# Fitting a minibinder to a helical face of DagR

A histidine sits near the start of a helix in the PTS EIIA type-4 domain of DagR, a transcriptional regulator from Salmonella typhimurium. Its ring offers a binder both a flat face to lean on and nitrogens for hydrogen bonding. The structures and outcomes that follow are computed, so treat them as plausible predictions that no experiment has checked.

The target sequence: DCGVILIAHGATTATSQAQYVNRVLERELFSAIDMPFEQSVHDTLETLTQMIQTRQYRRLILLVDIGSLIHFGSTISKLFQIDVLLMPNITLTSLLEVGLDLSYETSDLPQLTALLQSKNIPCQLCTPQQENGGKVL

The starting 64-residue minibinder: PNPAEIAAMLFSALRALKAGRLTLDQAKDAIIRISRRNGLDPDVLSQFLYAADDLQERKERAAQ

Predicted complex (target, then binder):
């Protein structure tokens, strides 16, 4: 099972964007984790790990808005021993574009990564064996 | 232990730090011990050590 989780700074930012895009796509694709500005990184990471465990995800697509969250991809990949496709700098427009691709295929993260990169969409596949995991240009 | 159990132990150390049951040094020692016993990747270890530092800093700022 593949999780699709959006994390964004702000009290309702991720939730609002996920709800909008899910409605446009007519599919409950995105889950959301809001990170209010006063919330610590560790609180957010704990919420993410609990969601992964509760839902028993075997693969993860992790979308984050800005750079402080970029390392979550490699951390989760290595801790849970799963592949994580990390997508930084997410905007509403890129969520809509990505959502169409994700609704089509999520069983092959390397193939999806290559597709998104061919469209110049920044993303990085984090794997448990990757020495420099999580760095996205 | 499985990944969920390892994560639970790591976050338990951070919760103990937040509650004042452990000092920063004690929480970091617990995190390092968990990491060593379970062969965790250095990036995972570093992330949780950073989290402990961040949590302590936030606690100190809130007390001002």

That histidine is the target's H42. The binder's first helix meets it and the target's L45, E46 and T49, while the third helix runs from the target's K78 past T75 to H42 and S40. Each mutant is compared with the parent, the best design so far.

## The first helix and its neighbors

The first mutant changes F to R at position 11 and F to L at position 48. In the parent, F11 rests against the target's H42, L45, E46 and T49, and F48 grazes L45. The mutant scores far below the parent and cannot be reliably placed on the target. A charged side chain may suit this partly nonpolar patch poorly, though either edit could be responsible.

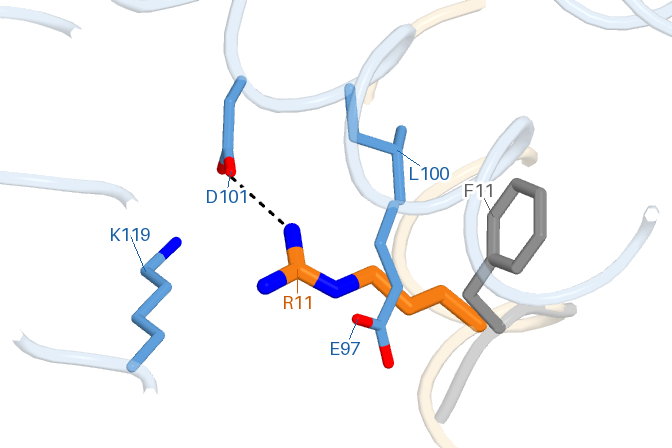
F to R at position 11, with the old binder laid onto the new pose: old side chain in gray, new in orange, and target E97, L100, D101 and K119 in blue. Throughout, dashed lines are the polar contacts of just the one model drawn; the text follows the consensus of the predictions, so the two can differ.

Next come F to I at position 11 and V to N at position 44, where the valine leans on the target's K78. Predicted binding is far weaker, with no dependable pose. Isoleucine is still hydrophobic, so the ring's size and shape may matter, but the polar asparagine could also be costly.

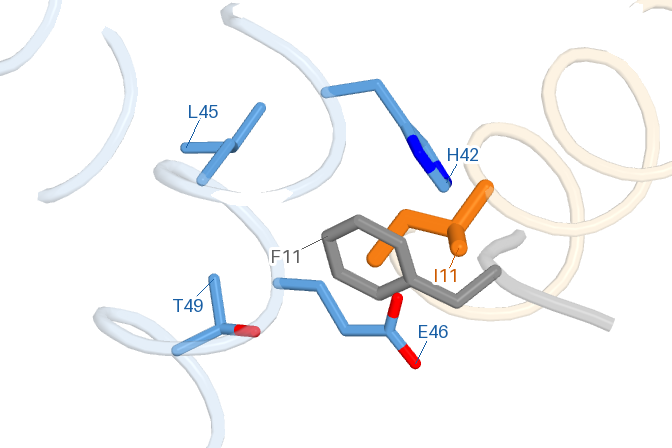
F to I at position 11, with target H42, L45, E46 and T49.

Changing P to K at position 3 and R to Q at position 58 alters both ends of the interface, where P3 touches the target's F80 and R58 its S40. This mutant scores slightly below the parent. Both contacts survive, and K3 also reaches the target's Q81, but the binder's A4 leaves the target's Q53. That loss may account for the small cost.

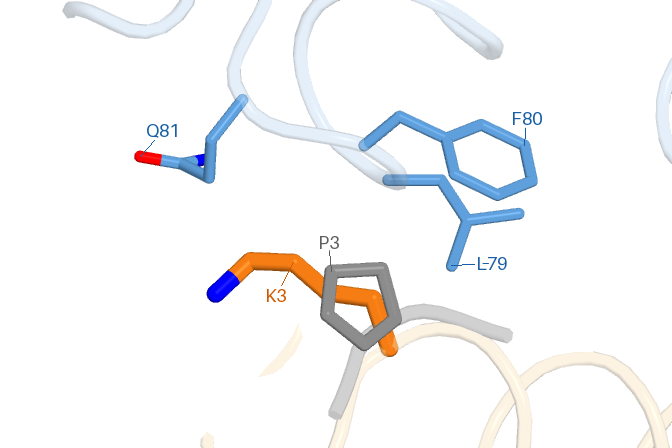
P to K at position 3, beside target L79, F80 and Q81.

## The surface around the target's V41 and H42

Three edits arrive together: N to T at position 2, L to M at position 49 and Y to F at position 50. None of the old residues holds a lasting contact with the target. The mutant is predicted to bind more tightly and becomes the parent. F50 now lies against the target's V41, the binder's Q47 reaches L45 and F72, and its D43 hydrogen bonds to S74. The third helix seems better seated, although no single edit can take the credit.

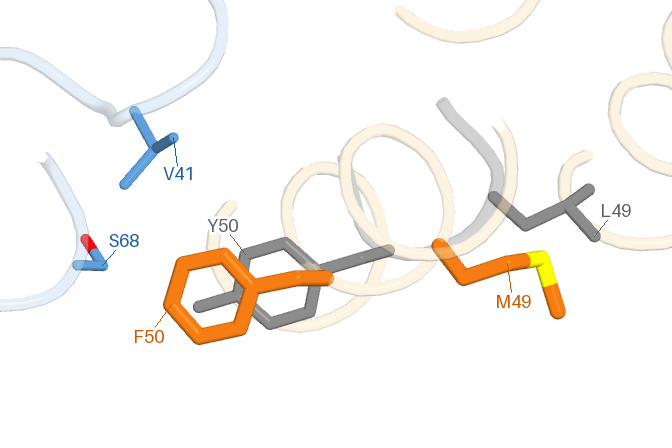
Y to F at position 50 and L to M at position 49, with target V41 and S68.

Another mutant takes L to H at position 14 and L to I at position 40. L14 presses on the target's H42, while L40 sits in a loop without a regular partner. The result scores below the parent. H14 adds a hydrogen bond to H42 and I40 brushes the target's L79, but the binder shifts, and its third helix loses contacts with S74, L79 and L45. The new bond apparently does not repay the move.

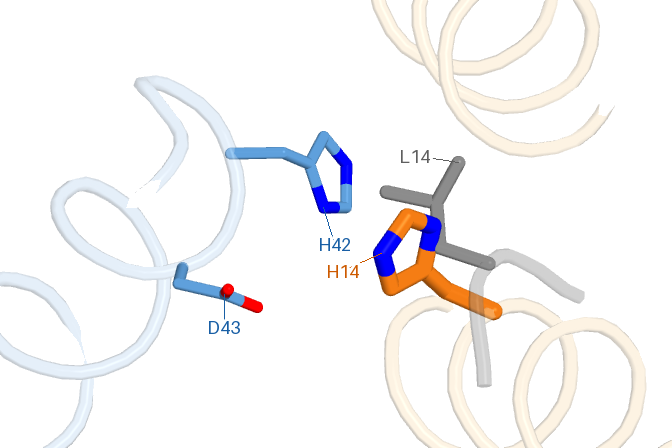
L to H at position 14, next to target H42 and D43.

F to R at position 11 is now paired with N to M at position 38. Here F11 covers the target's L45, E46 and T49, and N38 has no persistent contact. The mutant is predicted to bind far more weakly, and its placement is uncertain. A similar result with a different companion edit points to the arginine as the likely cause.

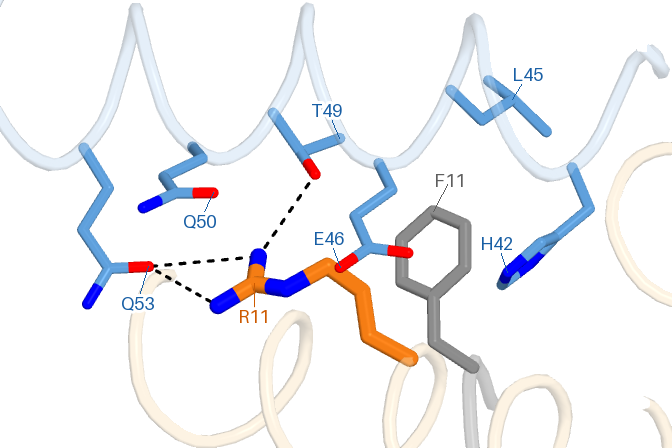
F to R at position 11, with target H42, L45, E46 and T49.

## Along the third helix

The next edits are F to H at position 50 and R to Q at position 58. F50 touches the target's V41, while R58 lies on S40 and hydrogen bonds to the backbone of F37. The mutant scores about level with the parent, which stays. The pose shifts, H50 finds no stable partner and Q58 only skims the target's S40 and H42, suggesting that the old contacts contribute little.

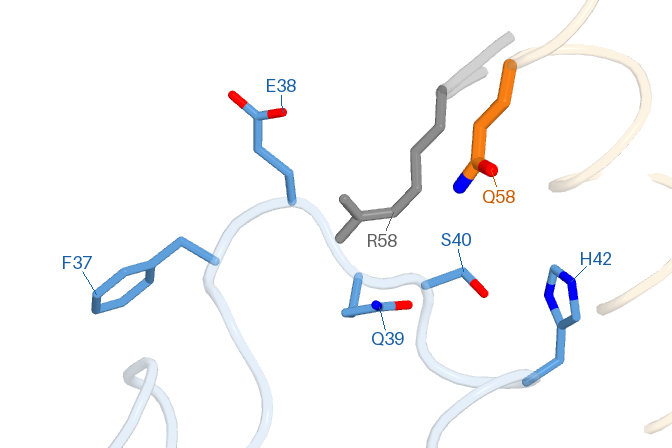
R to Q at position 58, with target F37, E38, Q39, S40 and H42.

In the middle of the helix, a mutant changes Q to N at position 47 and F to M at position 48. Q47 nestles among the target's L45, F72 and T75, hydrogen bonding to T75, and F48 also meets L45. This pair scores far below the parent. The shorter N47 bonds to the target's S74 and T75 and touches H71, but misses L45 and F72, while M48 hardly reaches L45. Extra hydrogen bonding seems a poor substitute for covering that nonpolar surface.

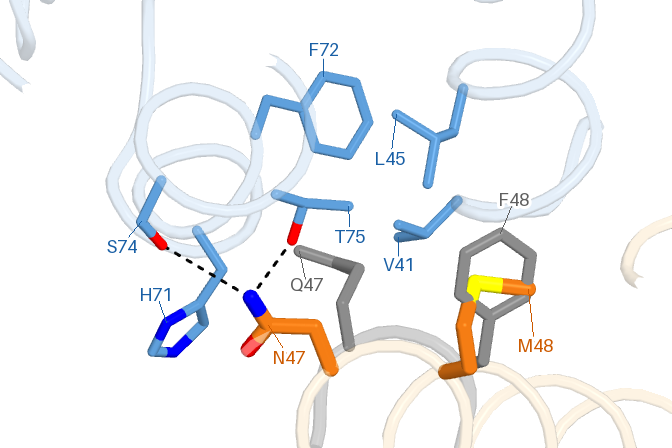
Q to N at position 47 and F to M at position 48, among target L45, H71, F72, S74 and T75.

Q to F at position 47 comes with D to Q at position 43, replacing a binder aspartate that hydrogen bonds to the target's S74 and forms a salt bridge with K78. Predicted binding is essentially unchanged, and the parent is kept. F47 spreads over the target's V41, L45, H71, F72 and T75, while Q43 rests on K78 and bonds to the backbone of E131. Broader packing may offset the lost polar interactions.

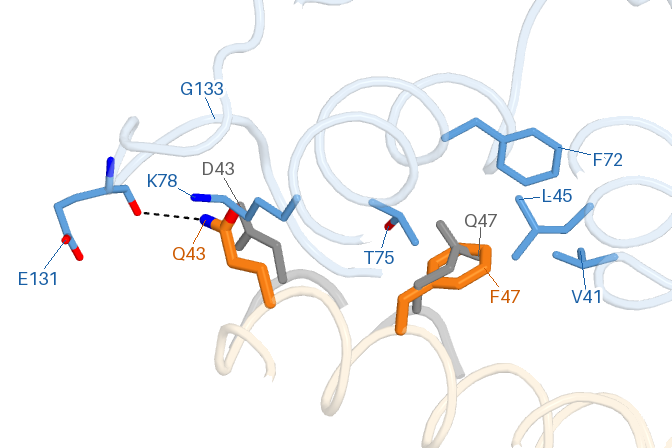
Q to F at position 47 and D to Q at position 43, with target V41, L45, F72, T75, K78 and E131.

Farther along, A to Q at position 51 and L to S at position 55 replace two residues that sit against the target's H42. The mutant scores far below the parent, and no trustworthy pose emerges. Swapping both nonpolar side chains for polar ones may leave the histidine poorly covered, but their effects cannot be separated.

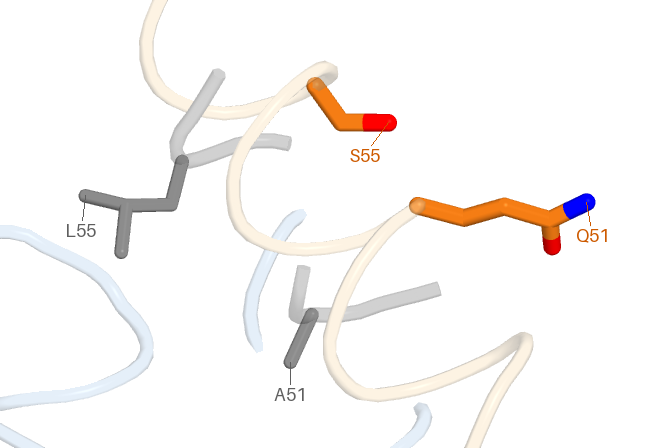
L to S at position 55 and A to Q at position 51, with the old binder laid onto the new pose and no target residue near enough to draw.

The following mutant has G to I at position 39 and D to T at position 54. G39 is a loop residue with no settled target contact, whereas D54 touches the target's V41 and hydrogen bonds to its backbone. Binding is predicted to be weaker. Neither new residue engages the target, and the binder moves, taking F11 off the target's T49. The lost backbone bond could explain this, as could removing a flexible glycine from the loop.

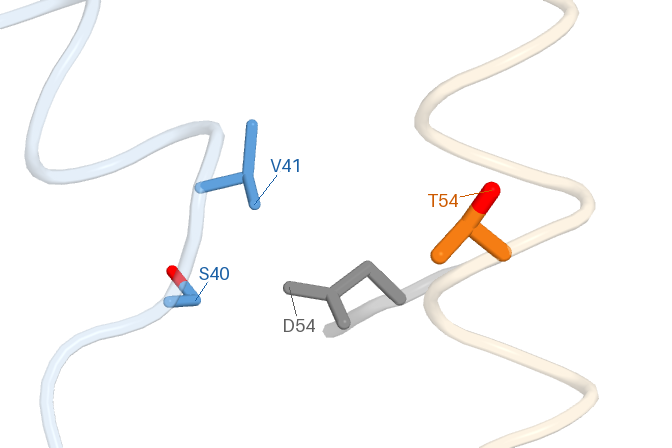
D to T at position 54, beside target S40 and V41.

F to A at position 50 and R to S at position 58 trim the side chains that reach the target's V41, S40 and F37. The mutant scores roughly even with the parent and is not carried forward. The binder shifts, and neither small residue keeps hold of the target, another sign that these positions are probably peripheral.

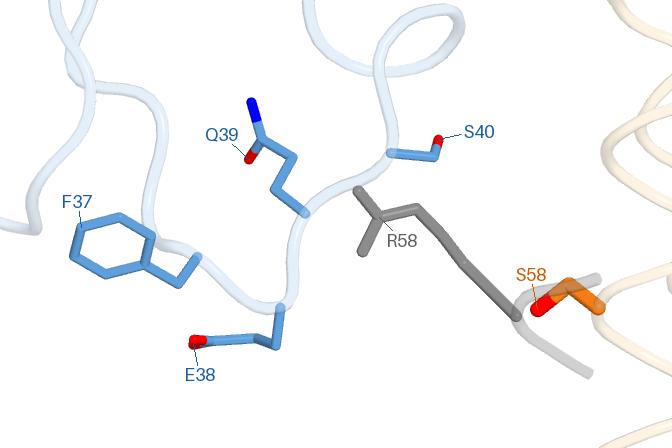
R to S at position 58, with target F37, E38, Q39 and S40.

Next are N to I at position 38, which has no regular target partner, and D to L at position 54, which removes the group bonded to the target's V41 backbone. The mutant is predicted to bind far more weakly. I38 stays unengaged and L54 just grazes the target's H42. In the shifted pose, the binder's F11 loses T49 and its L14 loses H42. The aspartate may help align the binder, though the other edit could contribute.

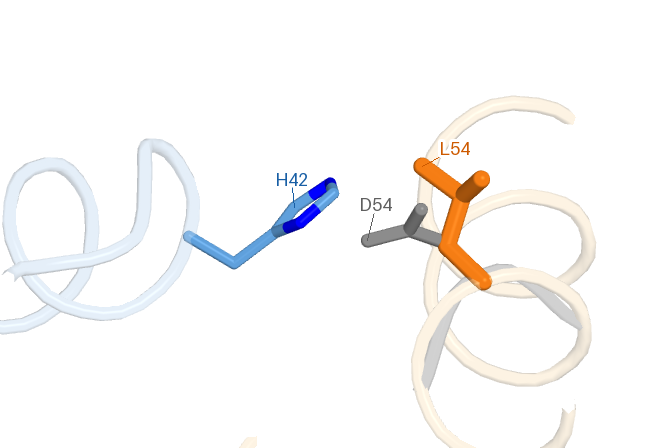
D to L at position 54 near target H42, with the old binder laid onto the new pose.

## Where both helices meet the target

One edit falls on each contacting helix: K to R at position 18 and A to L at position 51. K18 forms a salt bridge with the target's D43, and A51 touches H42. This mutant scores above the parent and replaces it. R18 keeps the salt bridge and adds a hydrogen bond to H42, while L51 spans the target's V41 and H42. Arginine's branched tip and leucine's bulk plausibly enclose the histidine better, outweighing losses that include D54's bond to the target backbone.

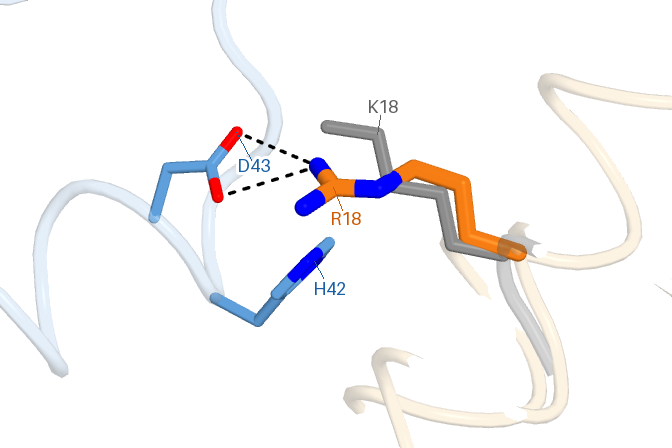
K to R at position 18, with target H42 and D43.

On this parent, S to L at position 46 accompanies Q to F at position 47. S46 has no consistent contact, while Q47 touches the target's F72 and hydrogen bonds to T75. Predicted binding stays about the same, so the parent remains. L46 finds no partner, and F47 covers the target's L45, H71, F72 and T75. Again, a ring appears to be a fair trade for glutamine here.

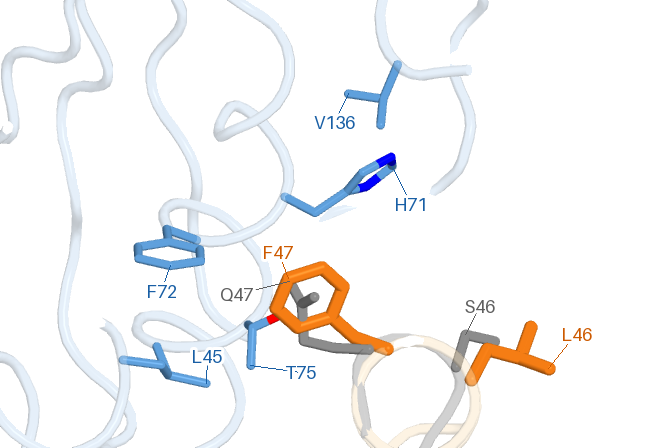
Q to F at position 47 and S to L at position 46, with target L45, H71, F72, T75 and V136.

A triple mutant carries F to R at position 11, L to Y at position 14 and D to L at position 54. F11 lies across the target's H42, L45, E46 and T49, L14 meets H42, and D54 now only brushes V41. It scores far below the parent and has no reliable pose. This fits the other mutants with R11, although all three edits may play a part.

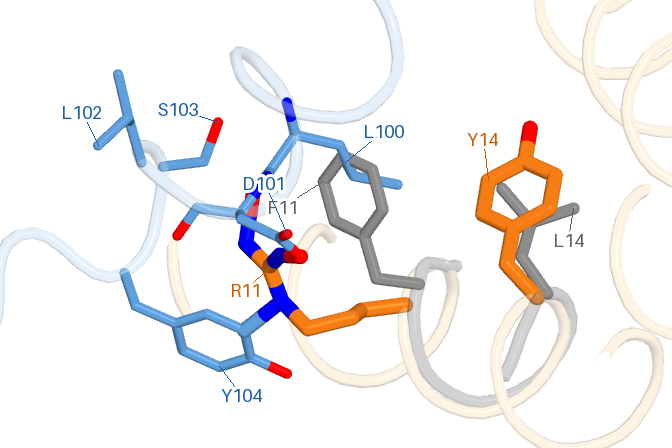
F to R at position 11 and L to Y at position 14, with the old binder laid onto the new pose near target L100, D101, L102, S103 and Y104.

F to Y at position 11 adds a hydroxyl to that same ring, and R to N at position 58 shortens a side chain resting on the target's S40. The mutant is predicted to bind far more weakly. Y11 hydrogen bonds to the target's T49 and the backbone of L45 and E46 but leaves H42, and N58 makes no lasting contact. Since other replacements at position 58 cost little, tyrosine is the likelier cause, perhaps because its hydroxyl must shed water and displace the ring to fit.

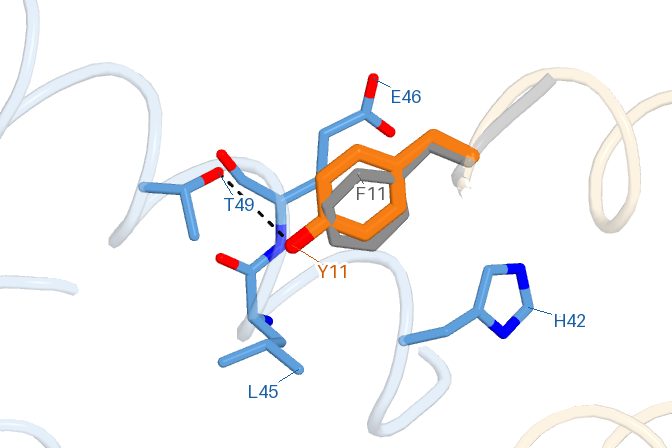
F to Y at position 11, against target H42, L45, E46 and T49.

P to F at position 3 is combined with D to M at position 54. The proline sits on the target's F80, and the aspartate lightly touches V41. The mutant scores far below the parent, with a placement too uncertain for contacts to explain why.

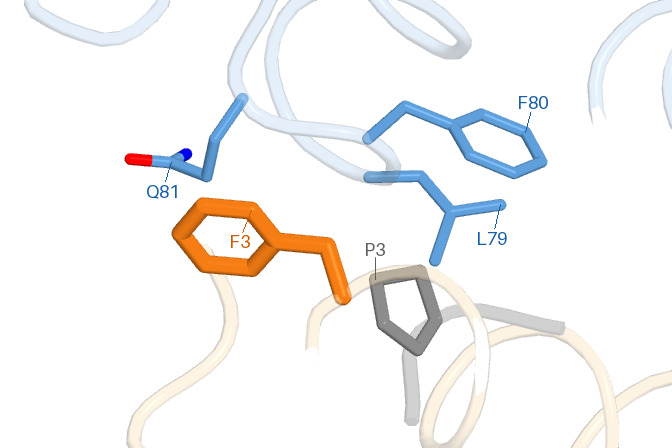
P to F at position 3, with target L79, F80 and Q81.

Another pair changes F to Y at position 50 and L to D at position 55. In this parent F50 has no stable contact, and L55 leans on the target's H42. The mutant is predicted to bind more tightly and becomes the parent. Y50, the starting residue restored, meets the target's V41, while D55 stays against H42 and hydrogen bonds to it. A carboxylate is a natural partner for a histidine NH, which may explain the gain, although the tyrosine could share in it.

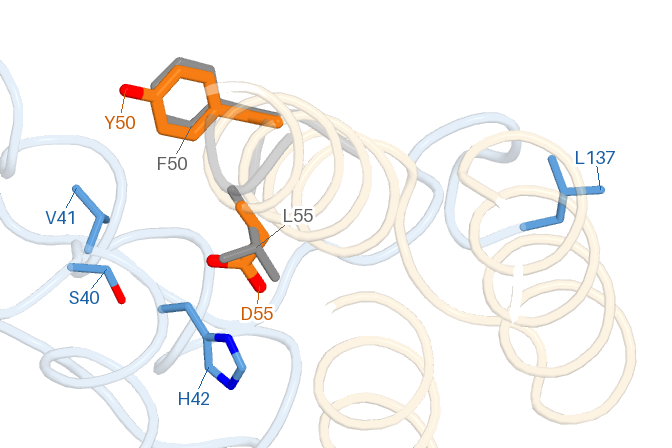
L to D at position 55 and F to Y at position 50, with target S40, V41, H42 and L137.

## What this face of DagR wants

That mutant is the best design overall and scores far above the start, from which it differs by T2, R18, M49, L51 and D55.

Its sequence: PTPAEIAAMLFSALRALRAGRLTLDQAKDAIIRISRRNGLDPDVLSQFMYLADDDQERKERAAQ

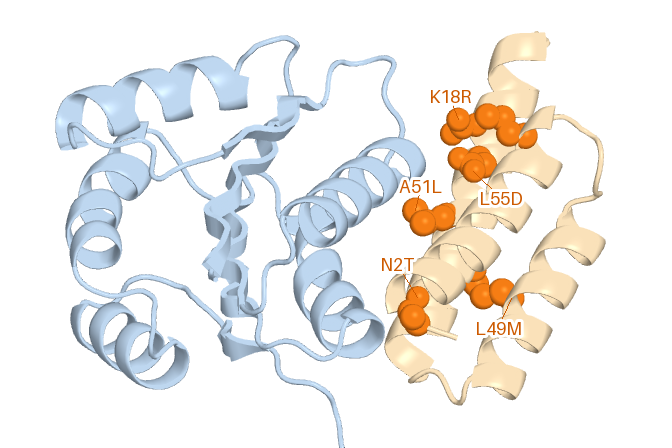
The whole final complex, with the target in pale blue, the binder in pale orange and side chains that differ from the start as orange spheres.

The predictions favor phenylalanine at binder position 11, lying across the target's H42, L45, E46 and T49. Every mutant with arginine, isoleucine or tyrosine there scores far lower, though each carries other edits too. They also favor surrounding H42 with mixed chemistry: leucines at positions 14 and 51 for packing, and R18 and D55 for hydrogen bonds.

At position 47, the preference is for a side chain that reaches the target's F72, as glutamine and phenylalanine both do, with the binder's F48 alongside on the target's L45. Around the rim, the best design pairs opposite charges: binder R15 with target E46, binder R18 with target D43, and binder D41 and D43 with target K78. Positions 50 and 58 appear tolerant.

Beyond replacing F11, the predictions discourage shrinking positions 47 and 48 together, or pairing glutamine at 51 with serine at 55. They also argue for keeping D54, since every mutant lacking it scores lower, although the final contacts do not show why. On this surface, a new hydrogen bond seems to be favored only when the nonpolar packing around it largely survives.